The target is a peroxidase-related enzyme from Hyphomicrobiales.

Target sequence: MFWNKKKVTDEDVFRLVARSFYPFHDPTIAGLLKIAAHFDGGDRVKRAVISIRGFHSVSCLYSALCVMECAEAGLRTPDLDARIEAIVRAGLKDFMKPARSIYDDVATLFGKRVNEINGLLEICGGKSRAEGEGLLIMFTFDRVFGREEFMANPDATLPLAEAFTKAILELRIAFRNGLKR

Starting minibinder: MDDDVFLTMLFFVKALIIRIKKLKKDEGGDSKTVDNAIKFAIKFIIYQLKKNKGHSPEKSKKLIEVLNELMEIF

Predicted structure:
């Protein structure tokens, strides 16, 4: 075994999680921030709250999706989950350099994310992948914009839902290529 | 890829229909939230029908099934 070609390792997973961070967060966060004005009522405090929720919720979604890919590959352990968390936290800190003023609030919410990630994984349990992903998008939008608030602005949120769907699919393809040989 | 995107978006709207049914049952169907959810689902169906015009009878059939599920609310 050990003299043969190497199987997927934890380090392979860590590289993949780190490398996939920006490709996932760039389109989803940019899309969220573009439409935040439809939900803030012109209020600077509400806009900041939506932004904080956006960064936190997208990173929780990303973490859950990475954990799901590892679980499907038979690689999931508590240690792997903890390392994914650390990588996502570091990526988020780097990604949020232009938005440093809200980073501490986002980091505080992210510190509570175990319950959020477990909730997202539970939503997908026993469902087809597409069904689970559709529910994850709905749940994420409720978290960012307020429960059921996204439905009031379909012209803004339908293209955003499509962008989330594409980002989720691209992440799945990247993990399939990187983990399932 | 187009089929996977369509399927996930379809399930996103199906999840909304389930939510509408629950909201109508619990709130008696008069809330602004129920009205917004119905309008959202209709706009999604129209959006997808425009994108699928003349392309795929199977996708159009699935969208019609979603519309029928939405009409069961009434």
């Amino acid at each position: 075994m050990f003299w043969n070609k190497k199987k997927v390792t934890d380090e392979d997973v860590f590289r993949l999680v780190a490398r996939s961070f920006y490709p996932f967060h760039d389109p989803t966060i940019a899309g969220l921030l573009k439409i935040a004005a439809h939900f803030d009522g012109g209020d600077r405090v509400k806009r900041a709250v939506i932004s904080i929720r956006g960064f936190h919720s997208v990173s929780c979604l990303y973490s859950a999706l990475c954990v799901m890919e590892c679980a499907e590959a038979g690689l999931r352990t508590p240690d792997l989950d903890a390392r994914i968390e650390a990588i996502v936290r570091a990526g988020l800190k780097d990604f949020m350099k232009p938005a440093r003023s809200i980073y501490d609030d986002v980091a505080t919410l992210f510190g509570k994310r175990v319950n959020e990630i477990n909730g997202l994984l539970e939503i997908c349990g026993g469902k087809s992948r597409a069904e689970g992903e559709g529910l994850l998008i709905m749940f994420t939008f409720d978290r960012v914009f307020g429960r059921e608030e996204f439905m009031a602005n379909p012209d803004a949120t339908l293209p955003l839902a499509e962008a989330f769907t594409k980002a989720i699919l691209e992440l799945r393809i990247a993990f399939r290529n990187g983990l399932k040989r | 890829m187009d089929d996977d995107v369509f399927l996930t978006m379809l399930f996103f709207v199906k999840a909304l229909i389930i939510r509408i049914k629950k909201l109508k049952k619990d709130e008696g169907g008069d809330s602004k939230t129920v009205d917004n959810a119905i309008k959202f689902a209709i706009k999604f169906i129209i959006y997808q029908l425009k994108k699928n015009k003349g392309h795929s009878p199977e996708k159009s059939k699935k969208l019609i099934e979603v519309l029928n599920e939405l009409m069961e609310i009434f």

Every structure and every verdict on binding here comes from computation rather than experiment.

Round 1 makes F12Y and R19E in the binder's first helix, and the pair is predicted to be very harmful. With its added hydroxyl, Y12 loses the target's G134 and F150 and reaches L158, perhaps because a polar tip sits poorly in this hydrophobic pocket. Reversing the charge at binder position 19 trades a salt bridge to the target's D142 for one to R147. Either mutation could be responsible, and the starting design stays.

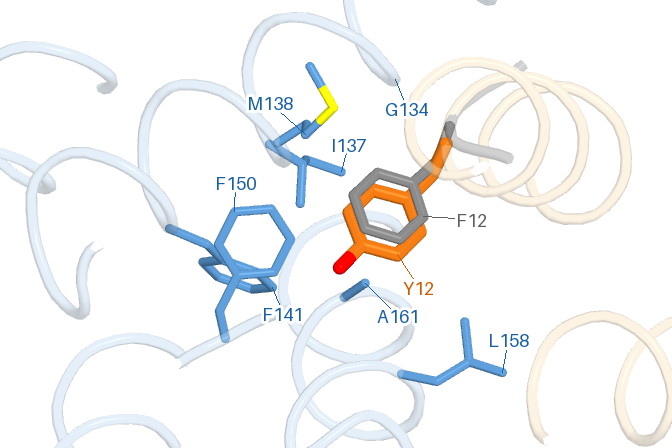
F12Y, with the old side chain gray, the new one orange, and target residues including M138, F141 and F150 blue. Here and below, any dashes link polar atoms that lie close in one sampled model; only those that persist from model to model count as bonds in the text.

Round 2 combines M9Q in the first helix with A37Y in the second, a change predicted to be severely harmful. Beforehand, M9 lies against the target's A161 and E162, and A37 against its M151. The variant cannot be placed reliably on the target, so lost hydrophobic packing and crowding by the tyrosine are only possible explanations.

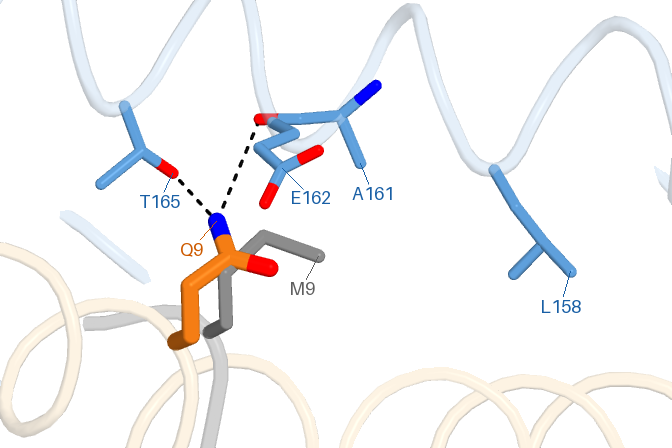
M9Q beside the target's L158, A161, E162 and T165.

In round 3, T8V in the first helix and F40Y in the second are together predicted to be helpful. Valine gives up threonine's hydrogen bond to the target's E133, but still rests on E133 and T165 and adds A130. Y40 keeps the ring's contacts with the target's F150, M151, P154 and L158, and gains hydrogen bonds to T157 and the backbone of L158. This hydroxyl finds polar partners at no cost in packing, which plausibly contributes, although neither mutation is tested alone. Both are carried forward into the best design so far.

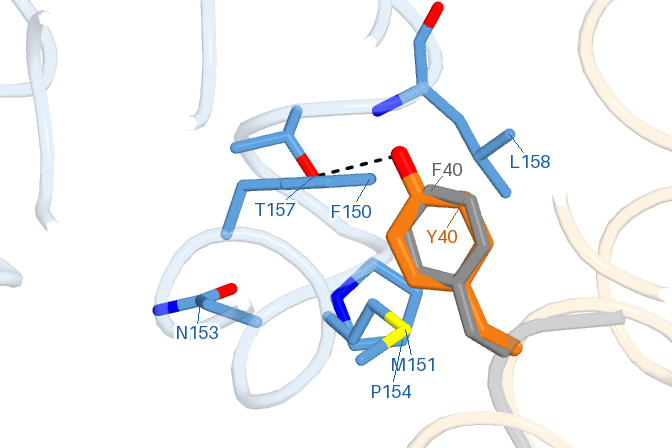
F40Y among the target's F150, M151, P154, T157 and L158.

Round 4 brings L7I, R19N and L23K to the first helix and is predicted to be harmless, with no clear gain. The new side chains only graze the target's A130, R147 and E148, respectively, and the salt bridge to D142 disappears. Meanwhile, the binder's L16 picks up the target's M138 and F150, which may compensate. The salt bridge appears dispensable in this setting, but the mutations are not kept.

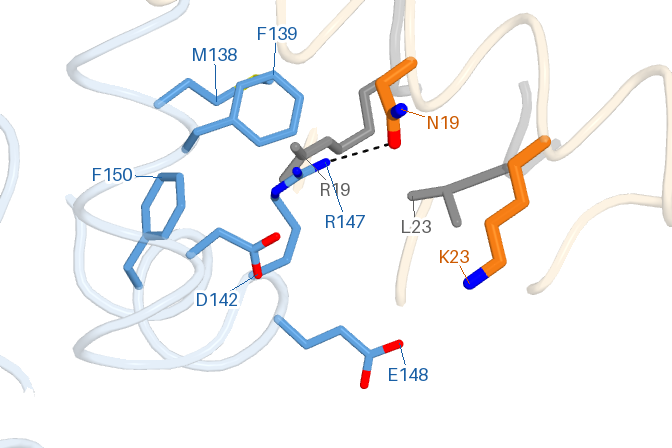
R19N and L23K near the target's M138, D142, R147 and E148.

For round 5, the first-helix set V5R, L7W and F11Y is predicted to be harmful. R5 retains valine's contacts with the target's T165 and L169 but brings a positive charge close to K166, a likely source of repulsion. Despite its size, W7 hardly reaches the target's A130, while Y11 covers A130 and E131 just as phenylalanine does. The set is discarded.

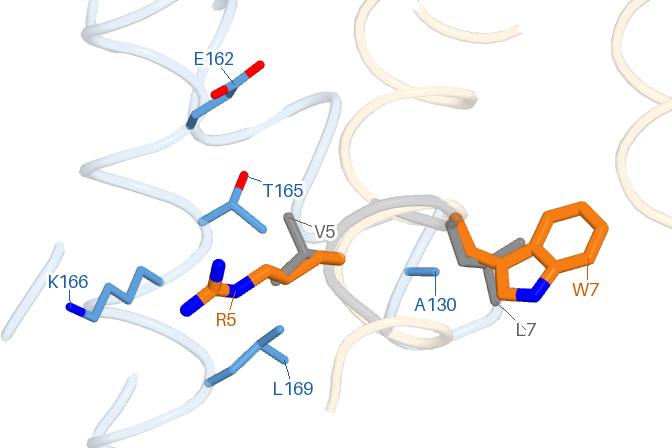
V5R and L7W with the target's A130, T165, K166 and L169.

Round 6 tries V8S in the first helix and N36Y in the second, and the result is predicted to be highly harmful. Of the target residues that V8 touches, serine keeps T165 and loses A130 and E133, suggesting that it is too small or too polar to fill the site. Y36 stays on the target's A152 but exchanges M151 for E148. The binder's F12 also loses the target's F150, so the disturbance extends beyond the mutated positions.

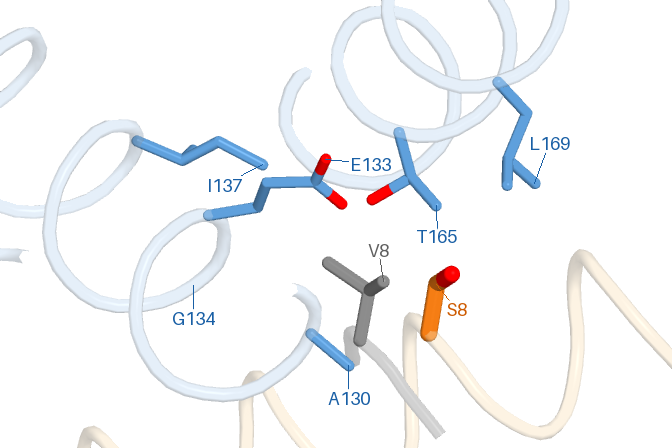
V8S facing the target's A130, E133 and T165.

V5H and L16F in the first helix join N36H in the second for round 7, which is predicted to be harmful. H5 keeps the same target partners as valine. F16 spreads from the target's M151 onto M138 and F150, while H36 leaves M151 and A152 for P154. The binder's F12 again loses the target's F150, possibly through competition with the new ring at position 16. Extra contacts at one position need not improve the whole interface.

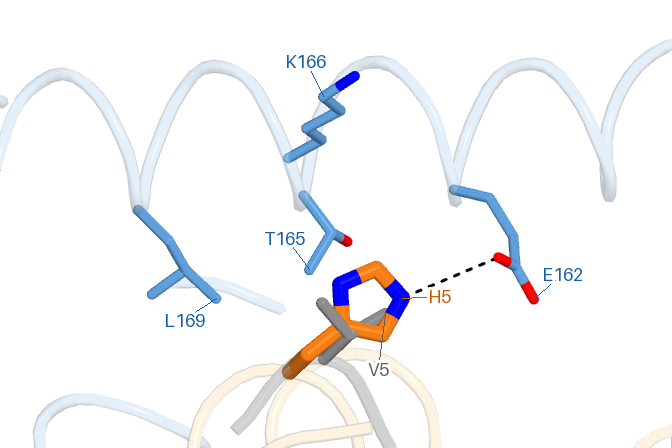
V5H alongside the target's E162, T165, K166 and L169.

Round 8 puts N36F and Y47F into the second helix, a combination predicted to be very harmful. In the best design so far, N36 touches the target's M151 and A152, and Y47 only brushes E162. Both mutations remove polar groups, but no dependable bound arrangement emerges, and the old contacts do not explain so large a loss.

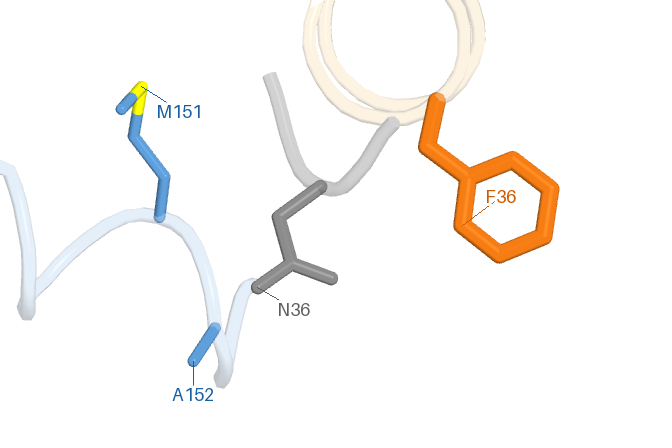
N36F by the target's M151 and A152, with the variant overlaid on the earlier design's pose.

With F11K in the first helix and A37I in the second, round 9 is predicted to be strongly harmful. F11 ordinarily lies across the target's A130 and E131, and A37 meets M151. Lysine gives up the flat aromatic face, and isoleucine adds branched bulk where there may be little room. These reasons remain tentative because the variant's position on the target is uncertain.

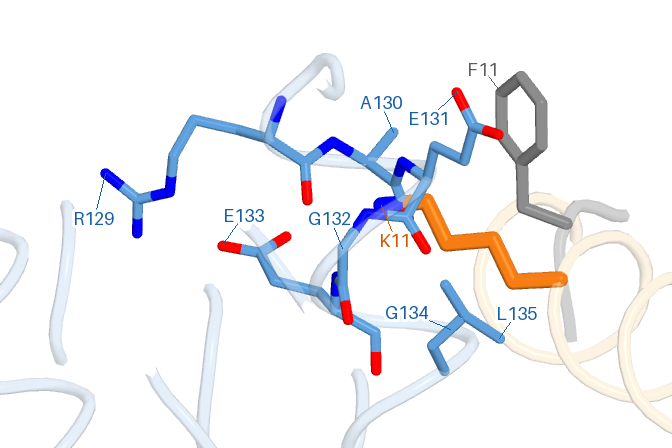
F11K near the target's A130 and E131, with the variant superimposed on the earlier design's pose.

Round 10 makes F12L and R19F in the first helix and A37K in the second; together they are predicted to be severely harmful. F12 nestles among the target's I137, M138, F141, F150 and A161, whereas leucine skims the pocket and reaches neither aromatic residue. F19 moves to the target's F139 and cannot form the D142 salt bridge, and K37 loses M151. An underfilled pocket is probably part of the cost.

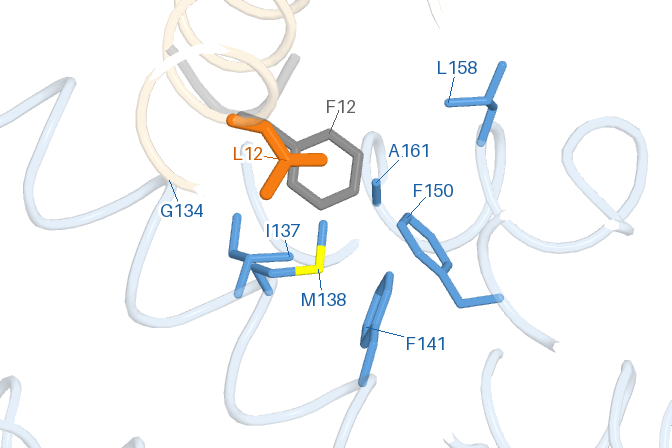
F12L amid the target's I137, M138, F141, F150 and A161.

Round 11 introduces V5T and L16I in the first helix and F74N at the binder's C-terminus, and the combination is predicted to be helpful. T5, similar in shape to valine but more polar, stays on the target's T165 and lets go of L169. I16 shifts from the target's M151 to M138 and F150, hydrophobic residues that may suit its branched shape. Position 74 has no lasting contact with the target before or after.

Elsewhere, the binder's M9 and Y47 gain the target's L158, although Y40 loses its hydrogen bond to that residue's backbone. The benefit may come from this broad repacking and cannot be assigned to one mutation. All three enter the best design so far.

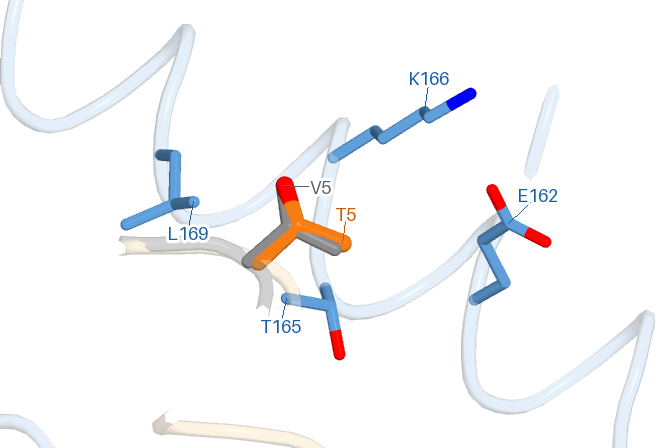
V5T next to the target's E162, T165, K166 and L169.

In round 12, R19L in the first helix comes with A37I and F44T in the second, and the change is predicted to be highly harmful. L19 still touches the target's R147 but loses M138 and the salt bridge to D142. I37 makes fuller contact with the target's M151, and the smaller T44 remains on L158. The binder's M9, however, slips off L158, so thinner coverage of that target residue may add to the losses at position 19.

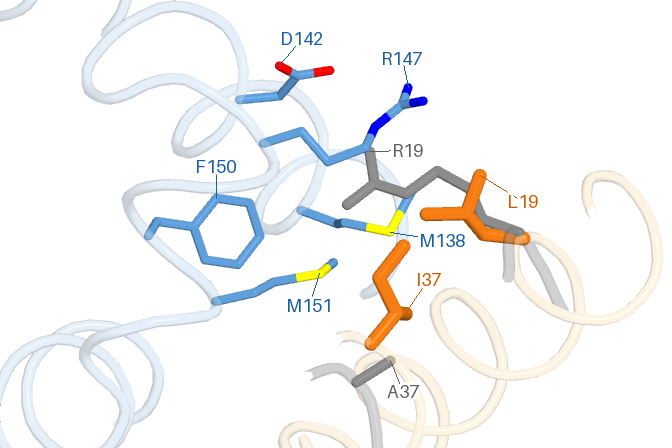
R19L and A37I with the target's M138, D142, R147 and M151.

The first-helix mutations of round 13, V8K, F12V and R19M, are predicted to be very harmful. No trustworthy placement is found, leaving only the old contacts to reason from. Lysine brings a long, charged chain to valine's site by the target's A130, E133 and T165. V12 is probably too short to reach the target's F141 and F150, and neutral M19 cannot form a salt bridge with D142.

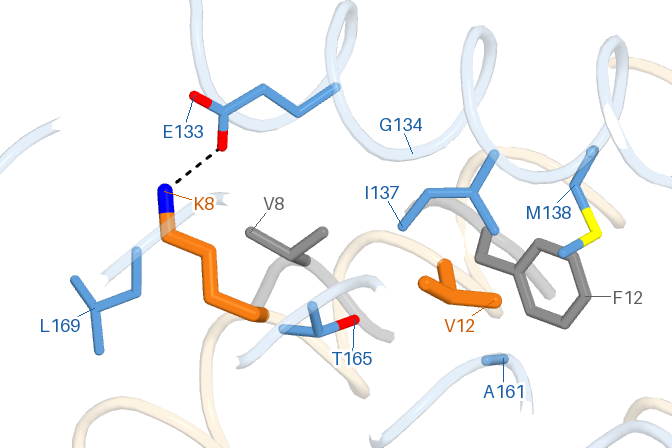
F12V and V8K against the target's E133, I137, M138, A161 and T165.

Round 14 combines T5V and R19L in the first helix with K39R in the second, and is predicted to be harmful. Restoring valine recovers the target's L169, while binder position 39 makes no persistent contact with either side chain. L19 keeps the target's M138 and R147 but forfeits the D142 salt bridge, and the binder's I16 loses M138. In round 4, position 16 gains packing as the bridge is lost, so the cost of replacing R19 may depend on how its neighbors respond.

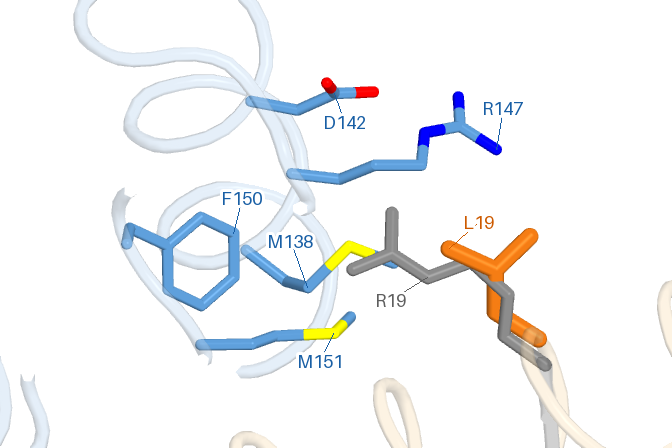
R19L beside the target's M138, D142 and R147.

Round 15, with D4A and V8L in the first helix and F44K in the second, is predicted to be strongly harmful. Alanine shortens a side chain that rests on the target's L169, leucine may overfill the space by A130, E133 and T165, and lysine puts a charge where a ring covers hydrophobic L158. The modelled complex is too uncertain to distinguish among these possibilities.

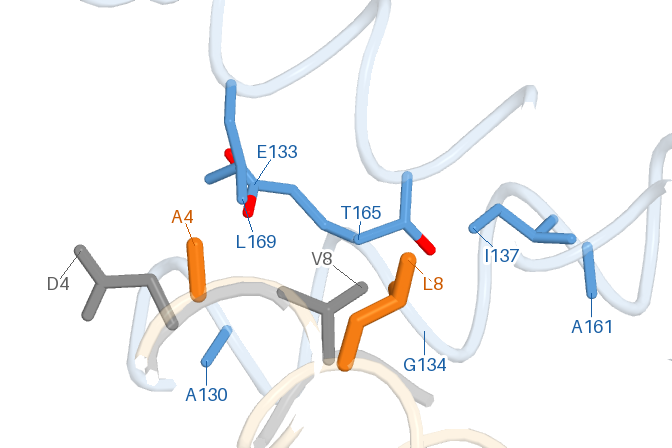
V8L and D4A near the target's A130, E133, T165 and L169, with the variant laid over the earlier design's pose.

D4N and V8T in the first helix accompany Y40E in the second in round 16, and the effect is predicted to be severely harmful. N4 scarcely reaches the target's L169, and T8 regains its hydrogen bond to E133 but loses A130. E40 holds only the target's P154, giving up F150, M151, L158 and the hydrogen bond to T157. Replacing a ring with a charge on this largely nonpolar patch is a likely contributor.

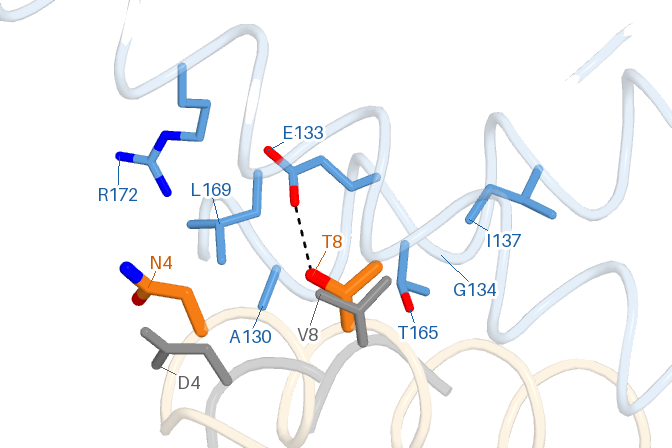
V8T and D4N with the target's A130, E133, T165, L169 and R172.

Round 17 pairs T33K in the second helix with K53P in a loop, a change predicted to be harmless but essentially neutral. T33 hydrogen-bonds to the target's E148, whereas lysine forms a salt bridge with E148 and a hydrogen bond to the backbone of R147. Neither residue at binder position 53 engages the target consistently. The new polar contacts may be worth about as much as the old, and the mutations are not adopted.

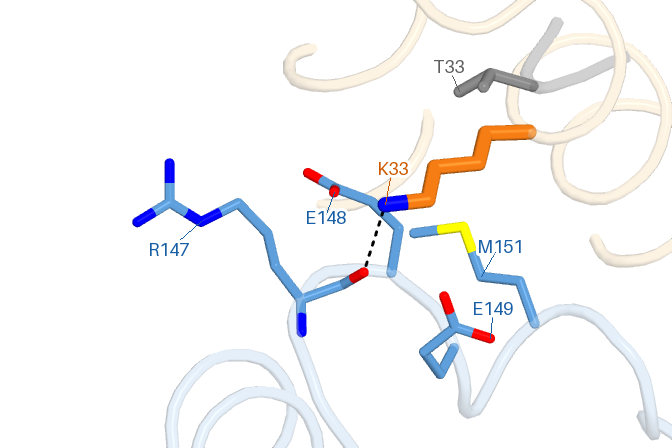
T33K beside the target's R147, E148, E149 and M151.

The best design overall comes from round 11. It carries V5T, T8V, L16I, F40Y and F74N, and is predicted to be a far better binder than the starting design, with a confidently modelled interface.

Final sequence: MDDDTFLVMLFFVKAIIIRIKKLKKDEGGDSKTVDNAIKYAIKFIIYQLKKNKGHSPEKSKKLIEVLNELMEIN

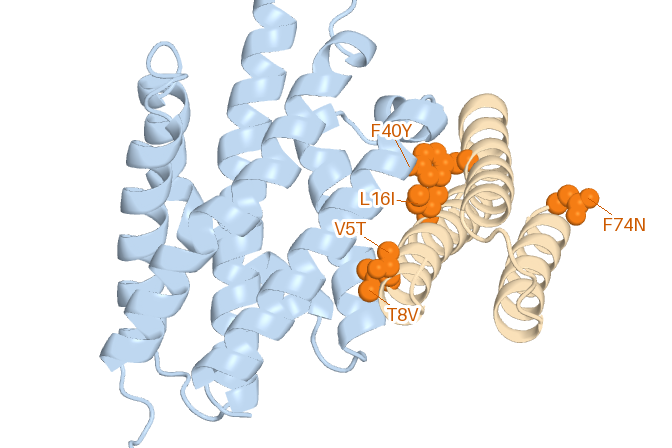
The final complex, with the target pale blue, the binder pale orange, and side chains that differ from the start shown as orange spheres.

Against this target, the predictions favor two helices presenting a closely fitted hydrophobic face. On the binder's first helix, F12 fills the pocket formed by the target's I137, M138, F141, F150 and A161, with I16 alongside and F11 over A130 and E131. Compact, branched side chains are preferred near the target's T165: valine at binder position 8 and threonine at position 5. On the second helix, Y40 combines aromatic packing with a hydrogen bond to the target's T157, while the binder's F44 and Y47 join M9 around the target's L158. Complementary charges border this face, with the binder's R19, K43 and K51 meeting the target's D142, D155 and E162, respectively, although R19 is replaced without penalty in one combination.

The predictions disfavor designs that shrink or hydroxylate the binder's F12, put serine or longer chains at position 8, add bulk at positions 36 and 37, place a positive charge beside the target's K166, or replace the binder's rings at 11, 40 and 44 with charged residues. Because every round changes several residues, these preferences are inferred from combinations. Taken together, they favor keeping the aromatic core and making small adjustments of shape and polarity around it.